Researcher: The surface this antibody Fv covers, on a DUF952 domain-containing protein from Rhodobacterales, is a patch of strands and a connecting loop, with hydrophobic side chains beside charged ones.

Target: MEIYKILRADEWSALRSQKETSGAPIDVSDGFIHFSTAAQARETAAKHFAGADGLYLAALDSDALGDALKWEVSRGDALFPHLYGPLRLSDILWCQPLPLGADGTHTFPIGFS

Starting design: VH: QVQLQQSDAELVKPGASVKISCKASGYDSNVILAHWVKQKPEQGLEWIGYIITFGNETKYNEKFKGKATLTADKSSSTAYMQLNSLTSEDSAVYFCKMTEEDYWGQGTTLTVSS VL: DIVMTQSQKFMSTSLGNRVSVTCKASQNVDDYLAWFQQKPGQSPKTLIYSATNRQSGVPDRFTGSGSGTDFTLTINNVQSEDLAEYFCQQSDGDNRTFGGGTKLEIK

Structure prediction before any mutation:
Amino acid sequence: MEIYKILRADEWSALRSQKETSGAPIDVSDGFIHFSTAAQARETAAKHFAGADGLYLAALDSDALGDALKWEVSRGDALFPHLYGPLRLSDILWCQPLPLGADGTHTFPIGFS
Amino acid sequence: QVQLQQSDAELVKPGASVKISCKASGYDSNVILAHWVKQKPEQGLEWIGYIITFGNETKYNEKFKGKATLTADKSSSTAYMQLNSLTSEDSAVYFCKMTEEDYWGQGTTLTVSS
Amino acid sequence: DIVMTQSQKFMSTSLGNRVSVTCKASQNVDDYLAWFQQKPGQSPKTLIYSATNRQSGVPDRFTGSGSGTDFTLTINNVQSEDLAEYFCQQSDGDNRTFGGGTKLEIK
Repeated sequence: MEIYKILRADEWSALRSQKETSGAPIDVSDGFIHFSTAAQARETAAKHFAGADGLYLAALDSDALGDALKWEVSRGDALFPHLYGPLRLSDILWCQPLPLGADGTHTFPIGFS
Repeated sequence: QVQLQQSDAELVKPGASVKISCKASGYDSNVILAHWVKQKPEQGLEWIGYIITFGNETKYNEKFKGKATLTADKSSSTAYMQLNSLTSEDSAVYFCKMTEEDYWGQGTTLTVSS
Repeated sequence: DIVMTQSQKFMSTSLGNRVSVTCKASQNVDDYLAWFQQKPGQSPKTLIYSATNRQSGVPDRFTGSGSGTDFTLTINNVQSEDLAEYFCQQSDGDNRTFGGGTKLEIK
């Protein structure tokens, strides 16, 4: 299934240059890279990226990540995809800007759930 | 639309085992978090544990370790709970709940009577 | 385990009134608190998740408030179909615990 990562501009630039990343600072601190389902991505943007511009939305295929991808229960009974390993540029299906709209919320791709 | 169908009510003798099923239909995802909850008549709700159907990872309420065993069949989108060494204290309604869109099964009544 | 306390086991009200059901956690659970409604002979139904968010399809006369240890479910303009038992549940830790329930009667 498709899973998503919201990247800051410098994180996206570094991933393109280095071909892999251990994730954002919170991912490094937690020991795994946090992803979101489509349903979770809007809440993640609102909660952790409020008012931020220069964001990118990257899509991945969870099945292609193998055993390093684990689905784990978080607080509130949410089931989140966590990657125990590096995120590689070759794992990304597509990546596009996630613009901050005039109302202060991020504009997700057309047809995004 | 998602629907959860639990197995029929059971009447069993003390010391027996029972396996309760919870089948999900209408799912577009093969990753399901299934919770099990116990409710005795005129009493509150107790969380038994959960199973993640992808990978069959489980977590148990300490109170139910050894009493309940959670399994799943990913190919049929079915979660199972086996209850062992049944006593009258196990007589209750048992619910499954899946966290995608907050679906609850209809409940399975277990009666343990000598 | 995190103990969830609903100090009111029974509440009685009239149609159209406003009632508040309270729930107290034995430790901080942030906003990882849900409210469930269970009508007689039925499965539970989620009303509120993350302390304040209404589940899809729940009337706006149900509101959740609070965070940390003290939580309230408020029912405005009580209707006859609100005859039910109401439970809080925390999901902050690895375990899940429910409050003892509050039965709402409509006189």

Modeller: Structures and binding changes alike come from a computational model, not from measurement. Numbering is sequential along each chain; binder residues carry VH or VL, and the others are the target's. The parent is the best design so far.

Researcher: The first design combines VH V31P, VH T99S, VH E100P and VL T52S. VH V31 rests on W71 and L79, VH T99 grazes D77, and the others lack steady contacts. Is predicted binding tighter?

Modeller: Yes, it is tighter, and this becomes the parent. VH P31 keeps only W71, but VH L33 gains L79 and VH H35 hydrogen-bonds to D77. The loops may settle differently, though no single replacement can take credit.

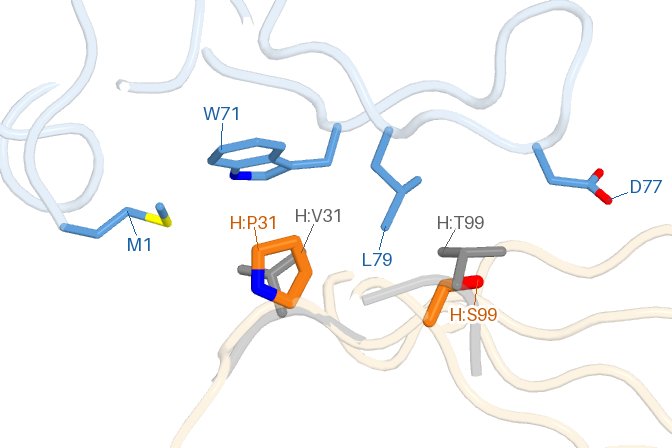
VH V31P and VH T99S near M1, W71, D77 and L79, with old side chains gray, new ones orange and target residues blue. In every panel, a dashed line is a polar contact in that particular model; the text counts only contacts that most of the models share.

Researcher: VH I32 grazes L79, VL D30 and VL D92 form salt bridges with R75, and VL Y32 covers R75 and G76. Claim: VH I32L, VL D30E, VL Y32F and VL D92Y improve binding. Agree or disagree?

Modeller: Disagree; predicted binding is about equal, so the parent stays. Both bridges go, but VL F32 keeps its packing, VL Y92 lies against R75 with a backbone hydrogen bond, and VH N30 reaches M1, perhaps compensating.

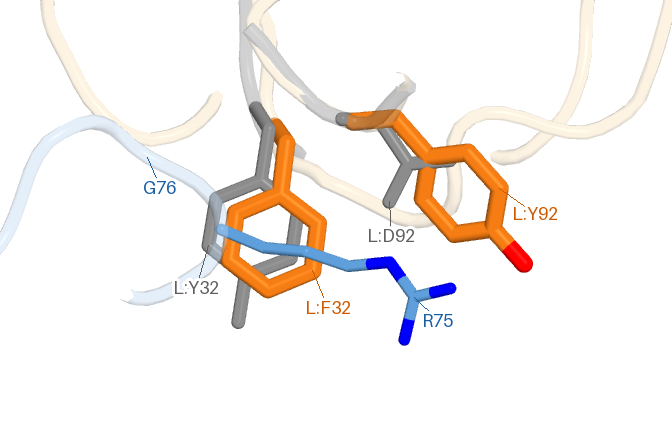
VL Y32F and VL D92Y beside R75 and G76.

Researcher: VL Y32 covers R75 and G76, and VL R96 pairs with D77. Do VL Y32I and VL R96D make a better binder?

Modeller: No, a worse one is predicted. VL I32 misses G76, and VL D96 sits near D77, where like charges probably repel. VH H35 and VL S91 each lose a hydrogen bond.

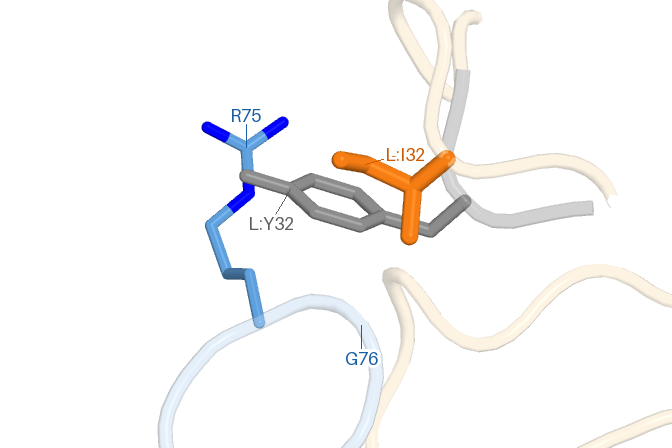
VL Y32I beside R75 and G76.

Researcher: VH P31 touches W71, while VH G55 has no steady partner. True or false: VH P31V with VH G55Q boosts affinity.

Modeller: True, computed affinity rises, giving a new parent. VH V31 keeps W71, while VH Q55 packs against it and hydrogen-bonds to its backbone. VH E57 gains a salt bridge with K70. Together these plausibly outweigh losing the VH H35 bond to D77.

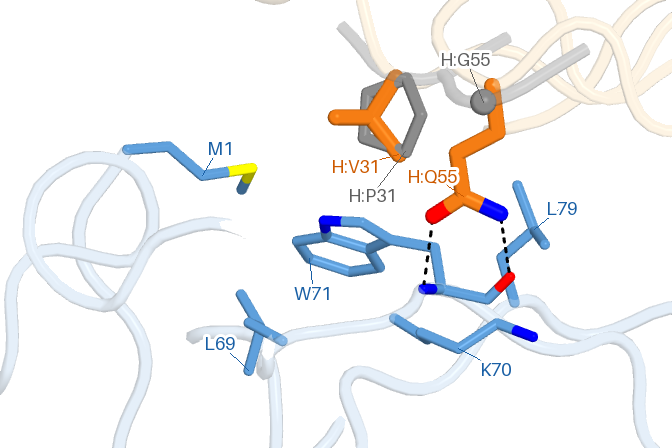
VH P31V and VH G55Q near M1, K70 and W71.

Researcher: VH V31 touches W71, and VH L33 spans V73, D77 and L79. Are VH V31Q and VH L33I likely to make the binder stickier?

Modeller: No, it is predicted to be less sticky. VH Q31 retains W71, but VH I33 loses D77 and the K70 bridge goes. Isoleucine branches nearer the backbone and may fit less well.

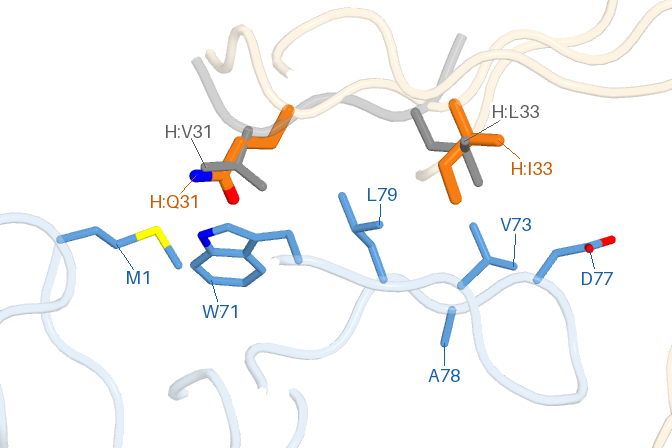
VH L33I and VH V31Q near W71, V73, D77 and L79.

Researcher: VH Q55 holds W71, and VL Y32 covers R75 and G76. Does the design with VH Q55E and VL Y32W bind more tightly than the parent?

Modeller: No; modelled binding is far weaker. Both positions keep their contacts and VH E55 adds K70, while VH E57 loses its bridge. The contacts don't explain so large a drop.

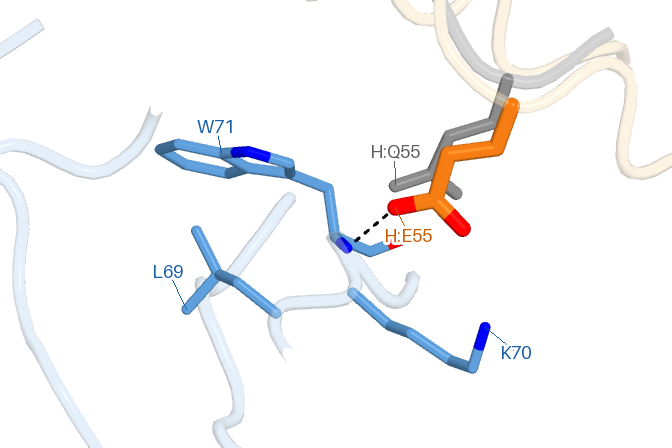
VH Q55E beside L69, K70 and W71.

Researcher: VH Q55 holds W71, and VL D92 pairs with R75. Claim: VH Q55S with VL D92Q binds better. Agree?

Modeller: Disagree; it is expected to bind far worse. VH S55 seems too short to reach W71. VL Q92 touches and hydrogen-bonds to R75, but both R75 salt bridges go, as does the K70 bridge, probably adding to the cost.

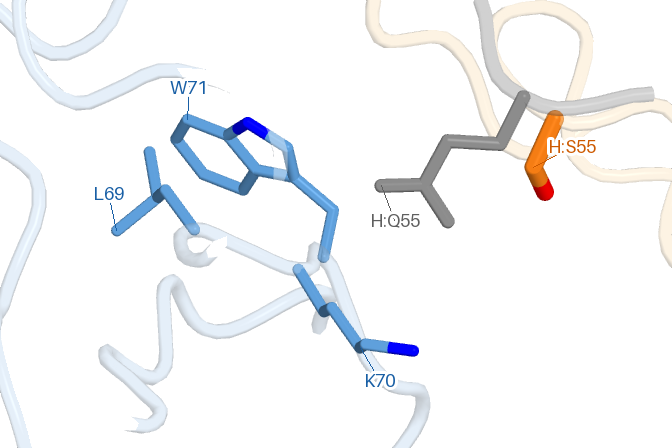
VH Q55S beside L69, K70 and W71.

Researcher: VH L33 spans V73, D77 and L79, and VL R96 pairs with D77. Do VH L33D and VL R96K improve the binder?

Modeller: No, predicted binding is far worse, with no reliable placement on the target. An aspartate facing hydrophobic residues and another acid is a plausible cause.

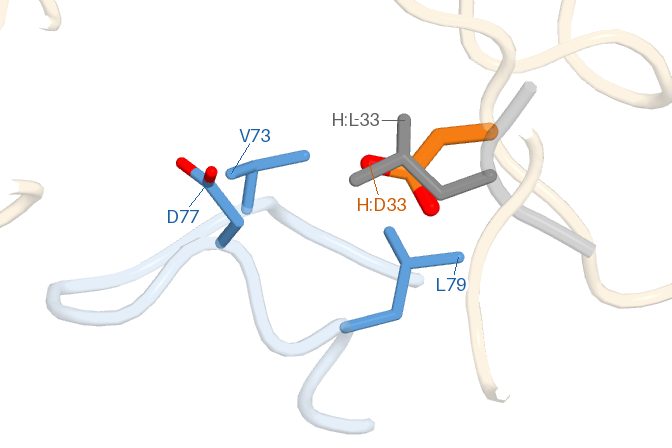
VH L33D with V73, D77 and L79.

Researcher: VH F54 only brushes W71, and VH N56 has no steady contact. True or false: VH F54L with VH N56G raises affinity.

Modeller: True, predicted affinity goes up, and this becomes the parent. VH L54 still brushes W71, VH G56 has no steady partner, and the K70 bridge and one VL S91 bond to G76 disappear. Contacts don't explain the gain; glycine might ease the loop's turn.

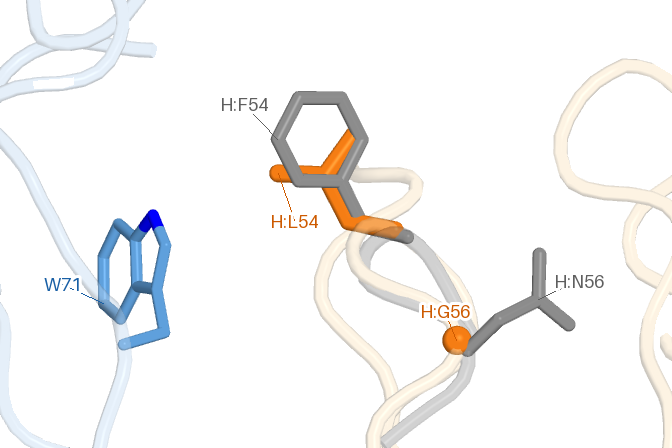
VH F54L and VH N56G near W71.

Researcher: VH L54 brushes W71, and VL S91 nestles against G76, bonded backbone to backbone. Are VH L54F and VL S91Y likely to add stickiness?

Modeller: No, the design is predicted to be far less sticky, and its pose is uncertain. Earlier parents accommodate VH F54, so I suspect tyrosine crowds G76.

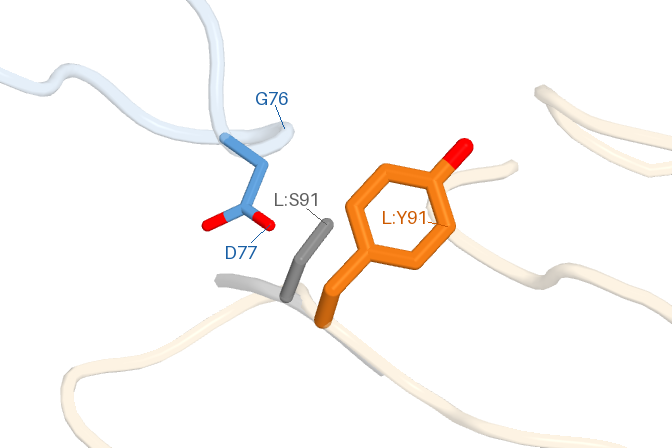
VL S91Y with G76 and D77.

Researcher: VH Q55 now touches K70 as well as W71, and VL S91 holds G76. Do VH Q55G and VL S91N tighten binding?

Modeller: No; computed binding is weaker. VL N91 adds a hydrogen bond to G76 and touches D77, but VH G55 loses its partners and VH V31 loses the parent's contact with M1. Those losses apparently dominate.

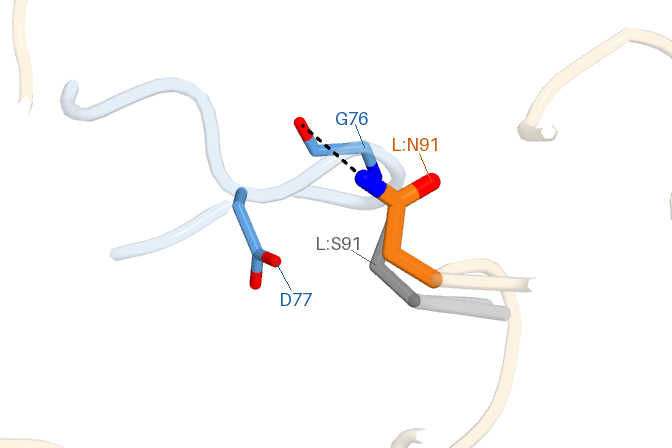
VL S91N beside G76 and D77.

Researcher: VH S29 grazes M1, VH L33 spans V73, D77 and L79, VH H35 touches D77, and VL D92 pairs with R75. Claim: VH S29R, VH L33I, VH H35Y and VL D92I improve binding. Agree?

Modeller: Disagree; predicted binding is far worse, without a trustworthy pose. Crowding near D77 and removing an acid beside R75 could both contribute.

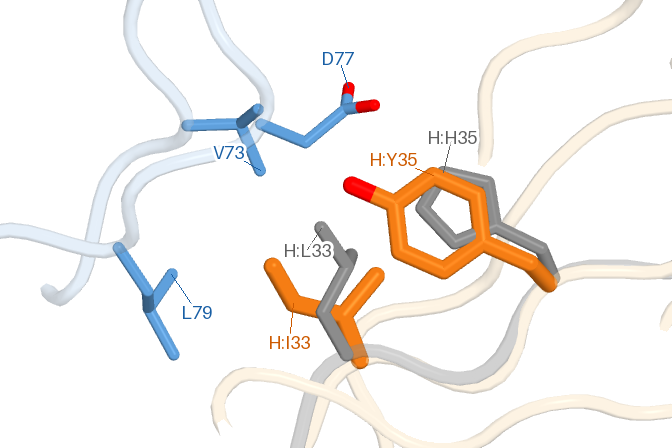
VH L33I and VH H35Y with V73, D77 and L79.

Researcher: VH L54 brushes W71, and VL D30 pairs with R75. Do VH L54G and VL D30E make a better binder?

Modeller: No, a worse one in the prediction. VL E30 keeps the bridge and VL S91 regains a bond to G76, but VH G54 leaves W71 and VH V31 leaves M1. Reduced packing may matter, though the contacts settle little.

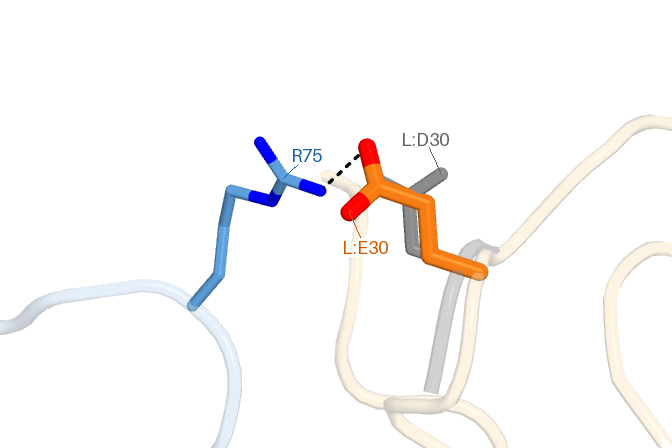
VL D30E beside R75.

Researcher: VH I32 grazes L79, VH L33 and VH I52 share V73 and L79, and VL Y32 covers R75 and G76. True or false: VH I32P, VH L33G, VH I52R and VL Y32I boost affinity.

Modeller: False; modelled affinity falls sharply, and no dependable pose emerges. Stripping hydrophobic cover from V73 and L79 while introducing a charge is probably costly.

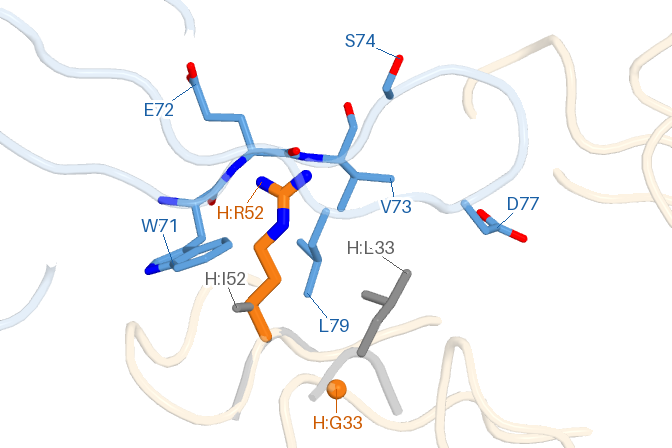
VH I52R and VH L33G, overlaid on the parent's pose, with V73, D77 and L79.

Researcher: VH Y50 rests on V73, VH E57 grazes W71, VL D30 pairs with R75, and VL S91 holds G76. Are VH Y50V, VH E57Q, VL D30T and VL S91R likely to make it stickier?

Modeller: No, far less sticky by prediction, with its placement unresolved. Lost aromatic packing, a missing acid and extra bulk at G76 are all candidates.

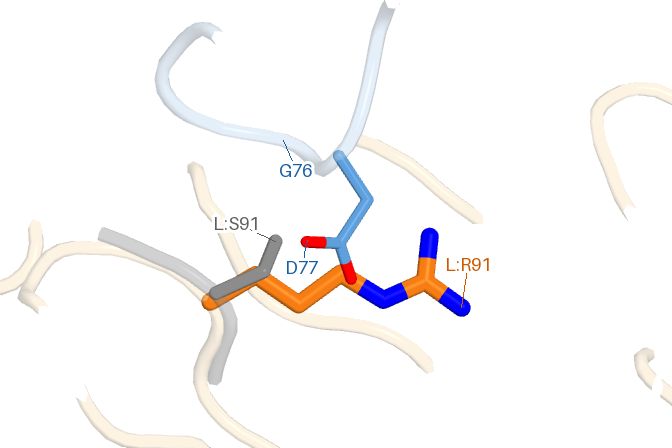
VL S91R, overlaid on the parent's pose, with G76 and D77.

Researcher: VH I52 contacts V73 and L79, VH L54 brushes W71, VH Q55 holds K70 and W71, and VL Y32 covers R75 and G76. Is binding tighter with VH I52A, VH L54F, VH Q55N and VL Y32A?

Modeller: No; it is predicted to be far weaker, and the new contacts are uncertain. Shortening three contacting side chains probably leaves gaps.

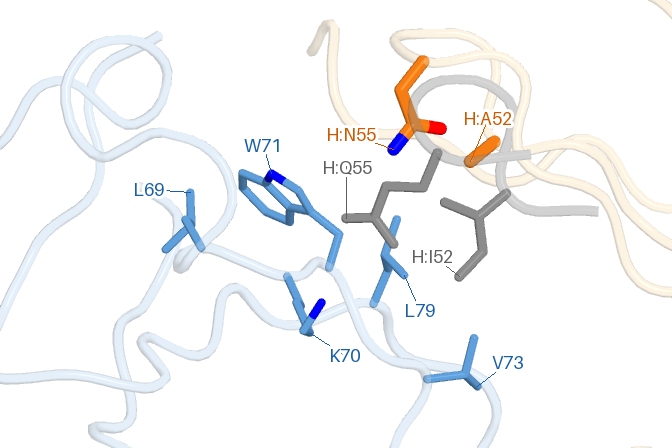
VH I52A and VH Q55N with K70, W71, V73 and L79.

Researcher: VH S29 grazes M1, VH I32 grazes L79, VH L33 spans V73, D77 and L79, and VH H35 touches D77. Claim: VH S29V, VH I32T, VH L33F and VH H35N improve binding. Agree?

Modeller: Disagree; computed binding is worse. VH F33 keeps leucine's partners, VH T32 still grazes L79, and VL S91 regains a bond to G76. However, VH N35 misses D77, and VH V29 and VH V31 lose M1, which may explain the decline.

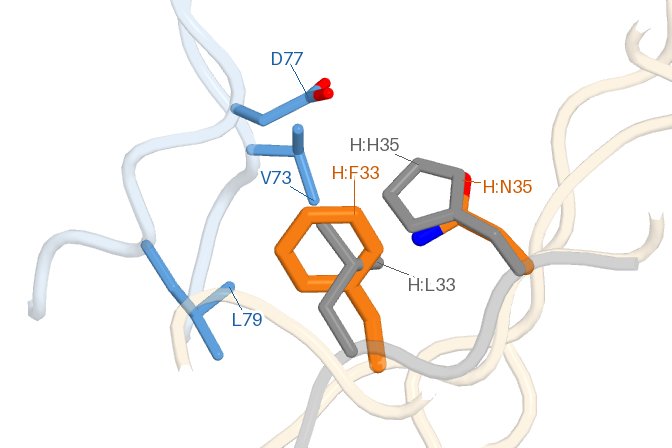
VH L33F and VH H35N with V73, D77 and L79.

Researcher: Which design is best overall?

Modeller: The one carrying VH F54L, VH G55Q, VH N56G, VH T99S, VH E100P and VL T52S. It is predicted to bind far better than the start, with moderate confidence in its interface.

Final design: VH: QVQLQQSDAELVKPGASVKISCKASGYDSNVILAHWVKQKPEQGLEWIGYIITLQGETKYNEKFKGKATLTADKSSSTAYMQLNSLTSEDSAVYFCKMSPEDYWGQGTTLTVSS VL: DIVMTQSQKFMSTSLGNRVSVTCKASQNVDDYLAWFQQKPGQSPKTLIYSASNRQSGVPDRFTGSGSGTDFTLTINNVQSEDLAEYFCQQSDGDNRTFGGGTKLEIK

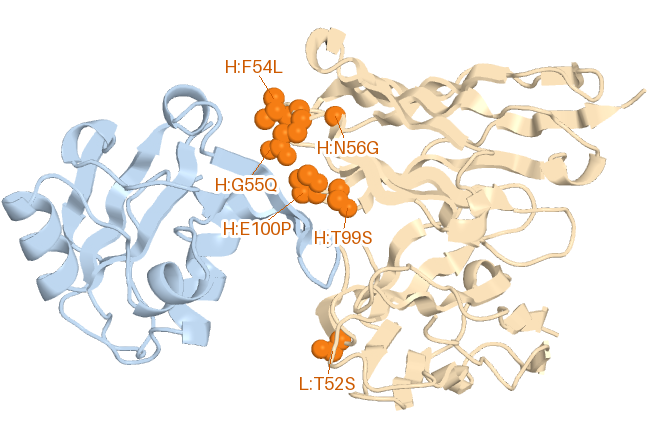
The final complex, with the target pale blue, the binder pale orange and side chains that differ from the start as orange spheres.

Researcher: What does this target want from a binder?

Modeller: The predictions favor hydrophobic cover for V73 and L79 from VH L33 and VH I52, with VH Y50 on V73 and VH V31 on M1 and W71. They favor a long, neutral hydrogen-bonding side chain, VH Q55, reaching the W71 backbone, flanked by VH L54 and VH G56.

Around the loop, they favor complementary charges: VL D30 and VL D92 for R75, and VL R96 for D77, with VH H35 alongside. Aromatic VL Y32 covers R75 and G76, and small VL S91 fits against G76.

They disfavor acids facing D77, bulk against G76, and charged or tiny side chains over V73 and L79. Because the replacements come in groups, each of these preferences is an inference.